The starting design was a nanobody (VHH) set against a CopG-family ribbon-helix-helix protein from the Rhizobium/Agrobacterium group, possibly just one domain of it.

Target sequence: MHLAENDNAATLTLVTNEETVARYRALRKQLDVESDAELVDLALEARDHSSLRTAANATQTKMATSLSLTLPRETLATLAEERMRTGKSYEETIREALRMLASLALSEPAFTAIELAS

Starting nanobody: QVQLVESGGGLVQAGDSLRLSCAASGRVYILQGIGWFRQAPGKERERVASIYLITGSIDYADSVKGRFTISRDNAKRTLYLQMNTLKPEDTAVYYCAARDLFGRNYWGQGTQVTVSS

Predicted structure:
């Protein structure tokens, strides 16, 4: 993990697996988010919303791929609090959050359903 | 989280065209779907046209197919409804509505469209 800072944001560099990098890139494009912060914040919200879905399956054995995220201090503080509460690394927290967000984004439903009609 | 503001309604004659706009602001990247609904006096609100933003899939009510076209401009964060060949039965309040990934719904205040004979 490597941090580079300026006044309002820092770069968080994660060493993770290829699947996580591919998922990040796909979600960035699919959801048309404009920043790392928007995607990471949304992912953390998705994890909290879904309650317990499943923790990790068997972990990828090759954690050798870098993902660099420029995150505001507020988001970094949230990750630090989560690390203190759970003991999970920033990489593990973000990796699982991205998986949960992908699960919600692939959910077919709902908007064409009669439910939105009121 | 997300605010929607409609514009473009008015009084027109049967056969005319009208284009509605919906400006979206706030955390628009959380939206899963967006669309147009309408409610005529004494009737229940009905879906007119919608876009599932994840796939770009579009759906229209049968009563407007071939006459109405929904489109969007992501750069302007604006949703449009082009309404051609308007009929008196299209008279209604038209609402822009959206649903986010977490099932929350967002509604605009509505814009009146009146089509006279």
């Amino acid at each position: 993990m490597h941090l580079a800072e300026n006044d309002n944001a820092a770069t968080l560099t994660l060493v993770t697996n290829e699947e996580t990098v591919a998922r990040y890139r796909a979600l960035r494009k699919q959801l048309d988010v404009e920043s790392d912060a928007e995607l990471v914040d949304l992912a953390l919200e998705a994890r909290d919303h879904s309650s317990l879905r499943t923790a990790a399956n068997a972990t990828q054995t090759k954690m050798a791929t870098s993902l660099s995220l420029t995150l505001p201090r507020e988001t970094l503080a949230t990750l630090a609090e989560e690390r203190m509460r759970t003991g999970k690394s920033y990489e593990e927290t973000i990796r699982e959050a991205l998986r949960m967000l992908a699960s919600l984004a692939l959910s077919e439903p709902a908007f064409t359903a009669i439910e939105l009609a009121s | 989280q997300v605010q929607l503001v409609e514009s473009g309604g008015g009084l027109v004659q049967a056969g005319d065209s009208l284009r509605l706009s919906c400006a979206a602001s706030g955390r628009v990247y959380i939206l899963q779907g967006i669309g147009w609904f309408r409610q005529a006096p004494g009737k229940e609100r009905e879906r007119v046209a919608s876009i599932y933003l994840i796939t770009g899939s579009i759906d229209y009510a049968d009563s407007v197919k071939g006459r109405f076209t929904i489109s969007r401009d992501n750069a302007k964060r604006t949703l449009y409804l082009q309404m051609n060949t308007l009929k008196p039965e299209d008279t209604a309040v038209y609402y822009c509505a959206a649903r986010d990934l977490f099932g929350r719904n967002y509604w605009g205040q509505g814009t009146q469209v009146t089509v006279s004979s």

Numbering runs sequentially along each chain rather than by an antibody scheme. Every structure here, and every call on whether binding rose, fell or held, was computed rather than measured.

The binder's Tyr29 and Ile30 (CDR1) and Phe102 (CDR3) gathered around the target's helical Leu42, while Ile54 (CDR2) rested on target Gln30. Binder Ser50, Arg99 and Phe37 covered the target's Phe111 and Leu116. Binder Arg27 and Arg104 formed salt bridges with target Glu45, and binder Arg77 with Glu34.

## Mutant 1: G35S/R99L

The predicted affinity of G35S/R99L was compromised. Gly35 in CDR1 had only grazed the target's Phe111, whereas Arg99 in CDR3 had lain against Phe111 and Leu116. The mutant could not be placed reliably, so crowding at 35 and a lost arginine remained equally possible causes.

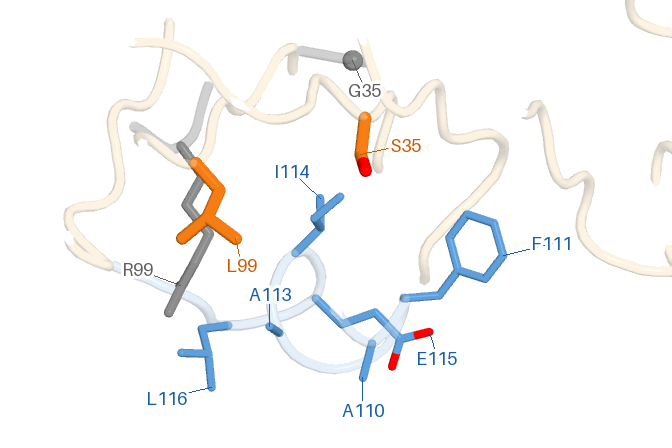
R99L and G35S near target Phe111 and Leu116, with old side chains in gray, new ones in orange and target residues in blue. The close-ups each come from a single predicted structure, whose polar contacts are dashed; the text goes by what most predictions agree on, which may be fewer bonds.

## Mutant 2: G33I/N105V

Introduced into this binder, G33I/N105V was a large improvement for predicted binding, and it became the current lead. Gly33 (CDR1) had hardly reached the target's Phe111, but isoleucine packed against both Pro109 and Phe111. In CDR3, Val105 settled onto target Leu116, which asparagine had only brushed. Both plausibly buried more nonpolar surface. Binder Gln32 also gained hydrogen bonds to target Leu104 and Ser107, while Arg99 left Leu116.

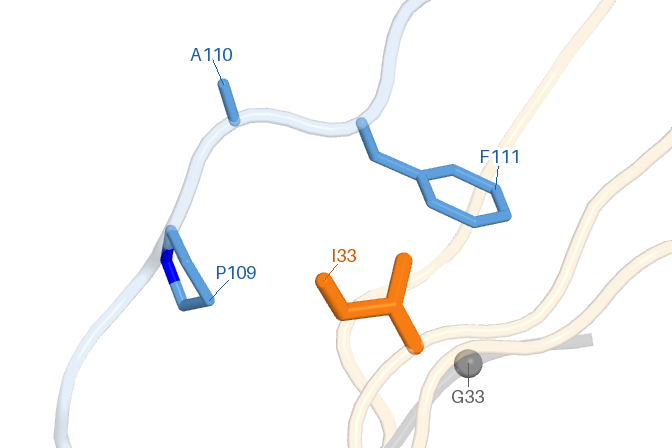
G33I beside target Pro109, Ala110 and Phe111.

## Mutant 3: Q32F/R99I

The modelled grip of Q32F/R99I on the target loosened sharply. Gln32 had hydrogen-bonded to the backbone of target Leu104 and Ser107 and to the serine side chain, which a phenyl ring cannot do. Arg99 had covered target Pro109 and Phe111. No dependable pose emerged to show which loss mattered more.

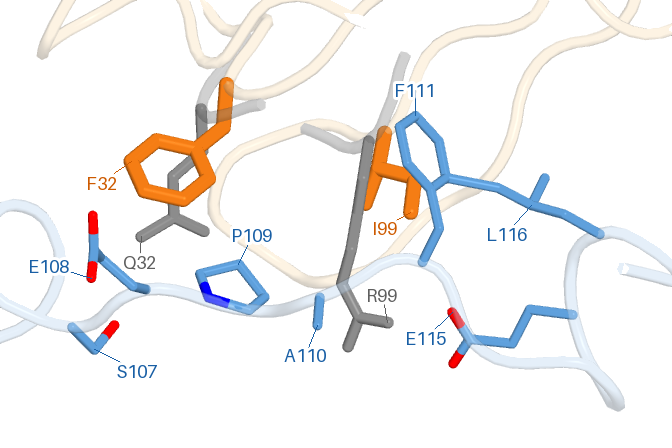
Q32F and R99I along the target from Ser107 to Phe111.

## Mutant 4: A97E/L101S

Predicted affinity fell steeply with A97E/L101S, both in CDR3. The binder's Leu101 had nestled among target Leu42, Leu104 and Ala105, and Ala97 had sat at the edge of Phe111. The mutant's placement was uncertain, but serine probably underfilled a greasy pocket, and glutamate may have brought charge too near an aromatic ring.

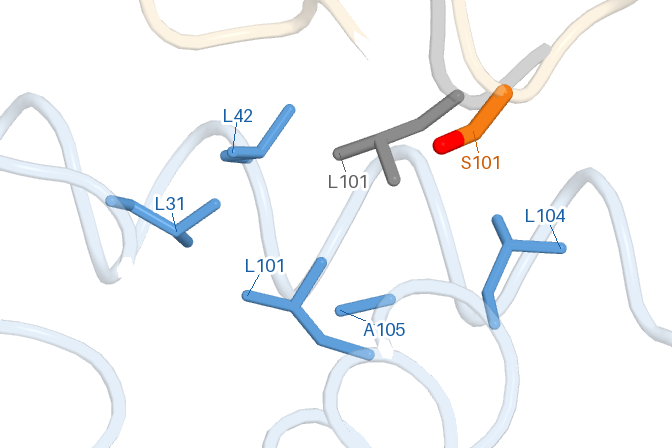
L101S, overlaid on the earlier design's pose, among target Leu42, Leu104 and Ala105.

## Mutant 5: Y52W/S57R

In CDR2, Y52W/S57R was a neutral change for computed binding. Tryptophan kept Tyr52's packing on target Glu108 and its hydrogen bond to the Pro109 backbone, and also reached Phe111. Arg57 turned serine's hydrogen bond with Glu108 into a salt bridge. Binder Arg47 lost its bond to the Phe111 backbone, perhaps offsetting these gains, and the pair was not kept.

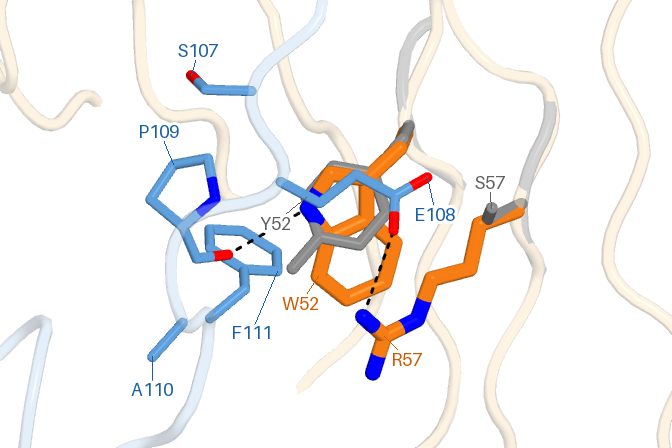
Y52W and S57R beside target Glu108, Pro109 and Phe111.

## Mutant 6: Y52E/L101Q

The predicted hold of Y52E/L101Q was far weaker, and no credible pose was found. Glutamate replaced a ring that had lain on the target's Glu108, inviting charge repulsion. Glutamine put a polar amide where leucine had met target Leu42, Leu104 and Ala105. Either could have been responsible.

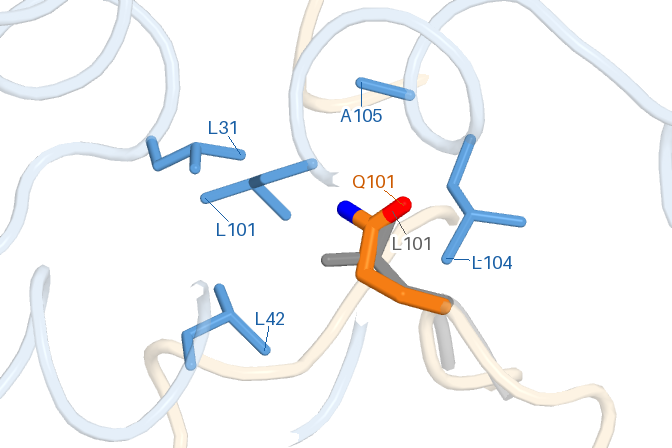
L101Q among target Leu31, Leu42, Leu104 and Ala105.

## Mutant 7: R99N/F102L

Computed affinity for R99N/F102L was badly compromised. Asn99 touched target Ala113 instead of Pro109 and Phe111. Leu102 retained phenylalanine's contacts with target Glu45, Ala46 and His49 but lost Leu42 and Leu104. Both shorter side chains seemed to leave hydrophobic surface uncovered, and binder Gln32 lost a hydrogen bond to Ser107.

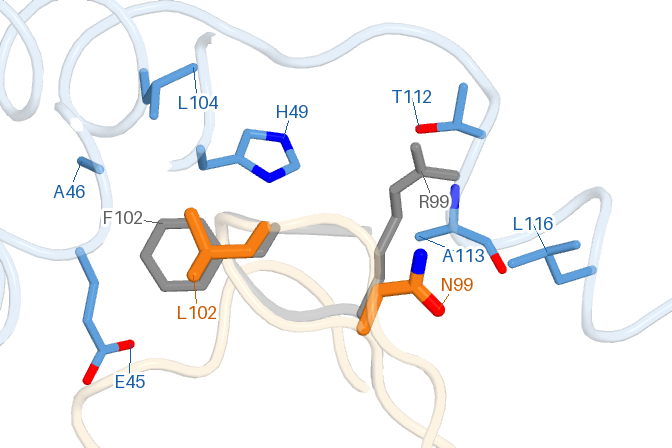
F102L and R99N with target Glu45, Ala46, His49 and Ala113.

## Mutant 8: L101I/F102S

L101I/F102S was a setback for predicted binding. Isoleucine preserved leucine's contacts and added the target's own Leu101. Serine, however, kept only target His49 from the broad patch under Phe102, making it the likelier culprit. Binder Arg104 also lost its salt bridge to Glu45.

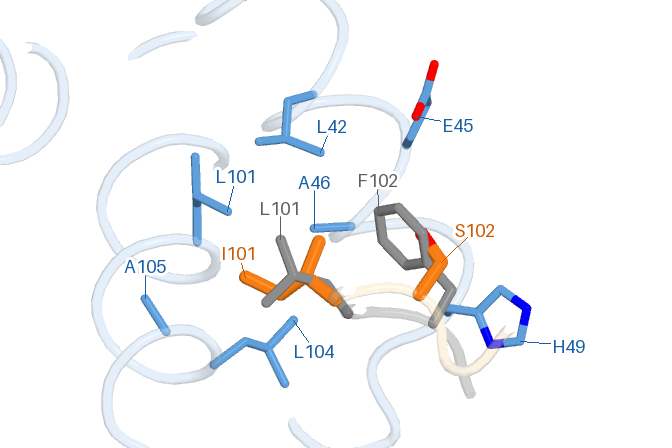
L101I and F102S facing target Leu42, His49, Leu101 and Leu104.

## Mutant 9: Y29D/Q32Y

The expected grip of Y29D/Q32Y, both in CDR1, slackened greatly. Tyr29 had rested on target Val33, Glu38 and Leu42, so aspartate removed a ring and brought negative charge toward a glutamate. Tyrosine at 32 was probably too bulky to reproduce glutamine's hydrogen bonds. Without a trustworthy pose, both explanations stayed tentative.

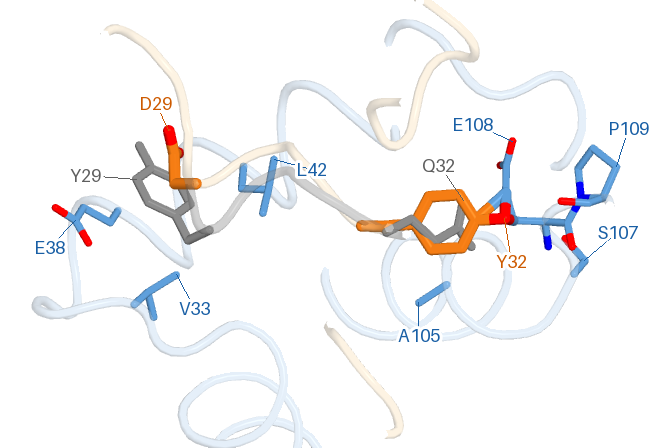
Q32Y and Y29D with target Val33, Glu38, Leu42 and Ser107.

## Mutant 10: Y52N/V105S

Predicted affinity for Y52N/V105S was essentially unaltered, and the current lead stayed. Asn52 gave up tyrosine's contacts apart from a faint touch on target Pro109, and binder Thr55 lost Leu106 and Glu108. Ser105 still lay against target Leu116. Binder Arg99 gained contacts with Ala110, Leu116 and the Glu115 backbone, which may have compensated.

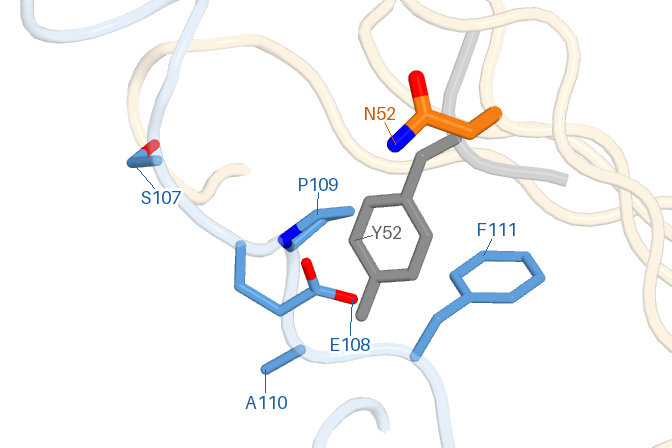
Y52N beside target Glu108 and Pro109.

## Mutant 11: Y52T/F102V

Y52T/F102V was a major setback for modelled binding, with no convincing placement. Two aromatic rings became short, branched side chains. Since a small residue at 52 had just been tolerated, suspicion fell more on valine, which probably could not span the target from Leu42 to His49.

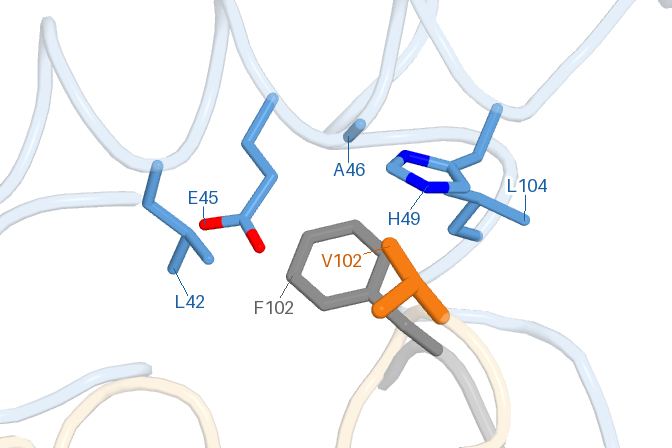
F102V opposite target Leu42, Glu45, Ala46 and His49.

## Mutant 12: L101Y/F102M

The predicted grip of L101Y/F102M tightened, making it the current lead. Tyr101 kept leucine's contacts with target Leu42, Leu104 and Ala105 and extended to Leu31 and Leu101. Met102 still spanned target Leu42, Glu45, Ala46 and His49, though no longer Leu104. The larger ring may have filled the pocket better while flexible methionine made room. The gain came despite binder Arg104 losing its salt bridge to Glu45.

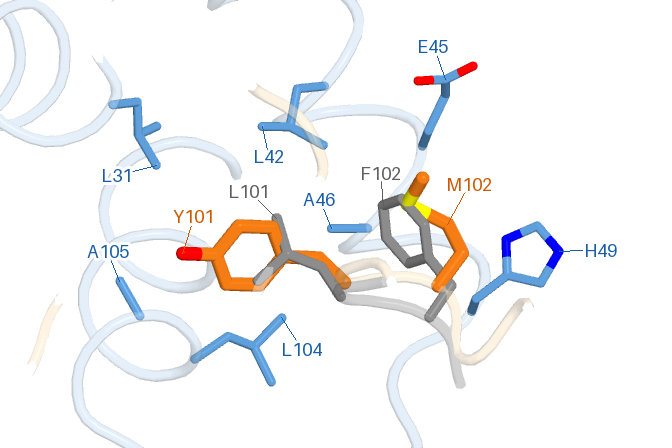
L101Y and F102M against target Leu31, Leu42, His49 and Leu104.

## Mutant 13: R99N/Y101F

Modelled affinity dropped heavily for R99N/Y101F. In the current lead, Arg99 packed on target Pro109 and Phe111, hydrogen-bonded to the Ala110 backbone and formed a salt bridge with Glu115. Asparagine merely skimmed Leu116. Phe101 lost target Leu42 and Leu101, but with so much gone at 99, the value of tyrosine's hydroxyl could not be judged.

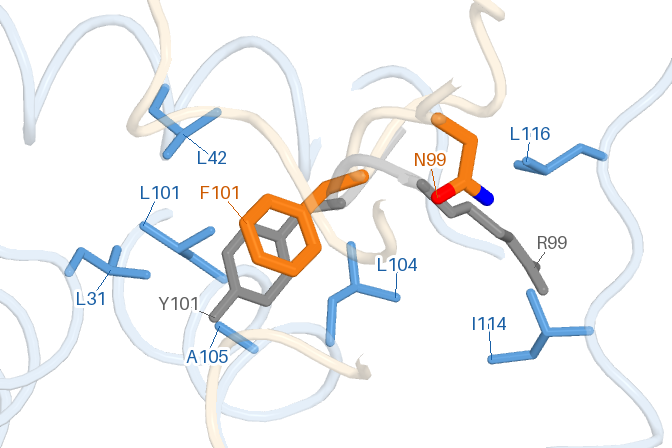
Y101F and R99N with target Leu31, Leu104, Ala105 and Leu116.

## Mutant 14: I34M/Y52H

I34M/Y52H made no real difference to predicted binding and was not carried forward. Methionine at 34 in CDR1, like isoleucine, scarcely met the target's Phe111. His52 traded tyrosine's contacts with target Glu108 and Pro109 for backbone hydrogen bonds to Ala105 and Ser107. These may have balanced the bonds to Glu108 lost by binder Thr55 and Ser57.

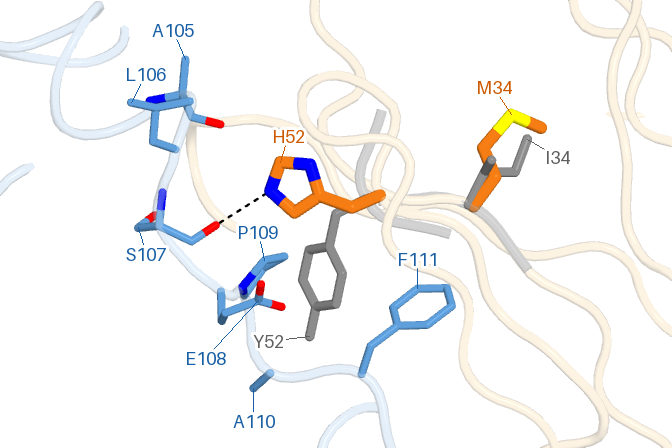
Y52H and I34M along the target from Ala105 to Phe111.

## Mutant 15: Y52F/I54N

The computed hold of Y52F/I54N loosened greatly. Phe52 stayed on target Glu108 but lost Pro109. Asn54 exchanged isoleucine's packing on target Gln30, Leu31 and Ala105 for a hydrogen bond to the Ala105 backbone, probably a poor trade on a largely nonpolar patch. Binder Tyr29 also moved from Val33 and Leu42 to Asp41.

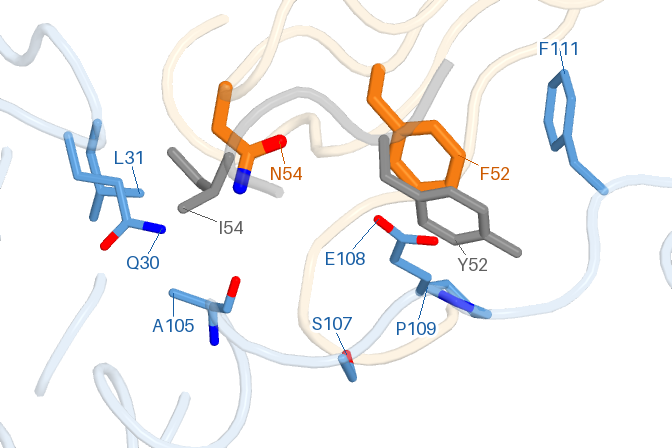
Y52F and I54N with target Gln30, Leu31, Ala105 and Glu108.

## Mutant 16: Y52N/M102F

Predicted affinity for Y52N/M102F was severely compromised. Asn52 held only target Pro109. Phe102 regained target Leu104, but the pose shifted, binder Tyr29 left Leu42 and Gln32 lost its backbone hydrogen bonds. Both residues had been tolerated alongside binder Leu101, so they may have suited the bulkier Tyr101 less well, though neither was tested alone.

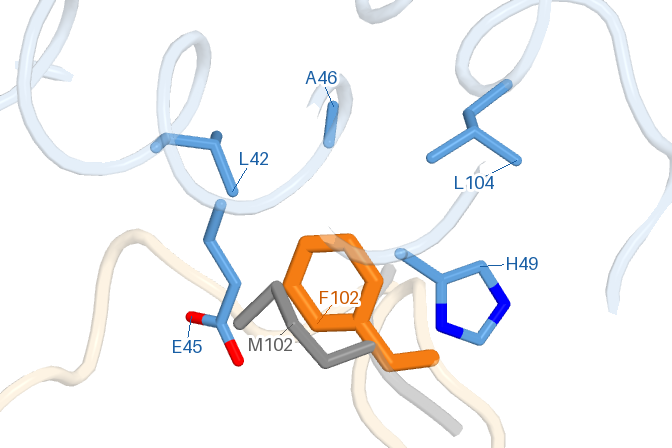
M102F against target Leu42, Glu45, His49 and Leu104.

## Mutant 17: I33A/Y52N

I33A/Y52N was a large setback for expected binding. Ala33 kept target Phe111 but lost Pro109, which Asn52 hardly reached, and binder Gln32 lost hydrogen bonds to Leu104 and Ser107. Shrinking both residues that covered the proline probably left this loop poorly supported.

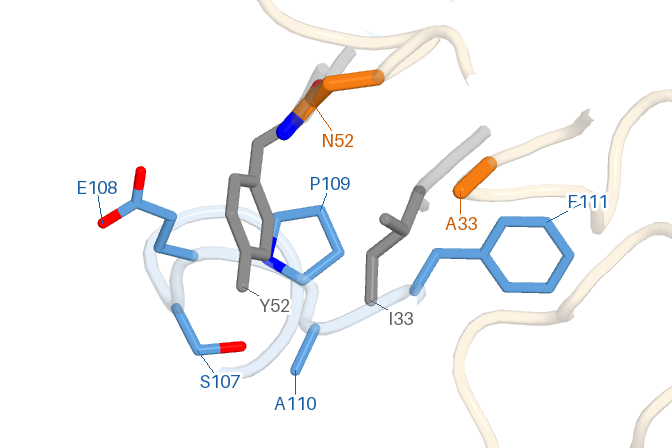
Y52N and I33A beside target Glu108, Pro109 and Phe111.

The best design overall was mutant 12, carrying G33I/N105V/L101Y/F102M. It had a confidently modelled interface and was predicted to bind far better than the start.

Final nanobody: QVQLVESGGGLVQAGDSLRLSCAASGRVYILQIIGWFRQAPGKERERVASIYLITGSIDYADSVKGRFTISRDNAKRTLYLQMNTLKPEDTAVYYCAARDYMGRVYWGQGTQVTVSS

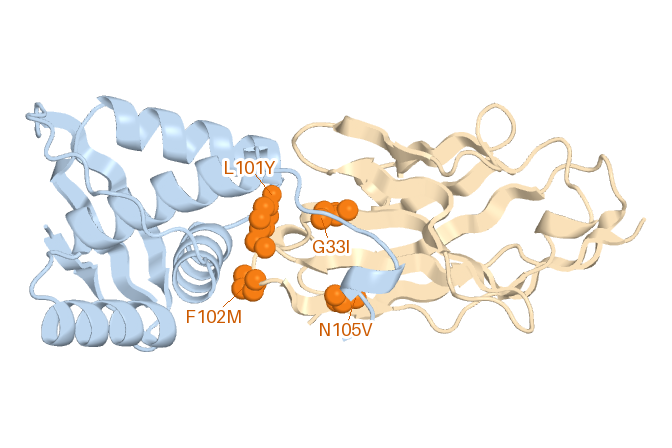
The final complex, with the target in pale blue, the binder in pale orange and side chains that differ from the start as orange spheres.

On the target's helices, the predictions favored broad hydrophobic coverage. That meant a large residue at binder position 101 for the pocket of Leu31, Leu42, Leu101, Leu104 and Ala105, and a long nonpolar one at 102 reaching from Leu42 to His49. Tyrosine with methionine was the best pairing, flanked by binder Tyr29 and Ile54.

Along the target's Ser107 to Leu116 stretch, they favored binder Gln32 for hydrogen bonds, Ile33 over Pro109 and Phe111, and Arg99 for both packing and charge pairing with Glu115. Binder Val105 covered Leu116, although serine was tolerated there. Position 52 accepted tryptophan, histidine or asparagine in some combinations, but shrinking it together with 33 fared badly.

The predictions argued against replacing binder Arg99, putting aromatics at 32, shortening 102, or introducing polar residues at 29, 54 or 101. An extra salt bridge to target Glu108 brought no net gain. Because substitutions always came in pairs, these preferences remain inferences rather than isolated effects.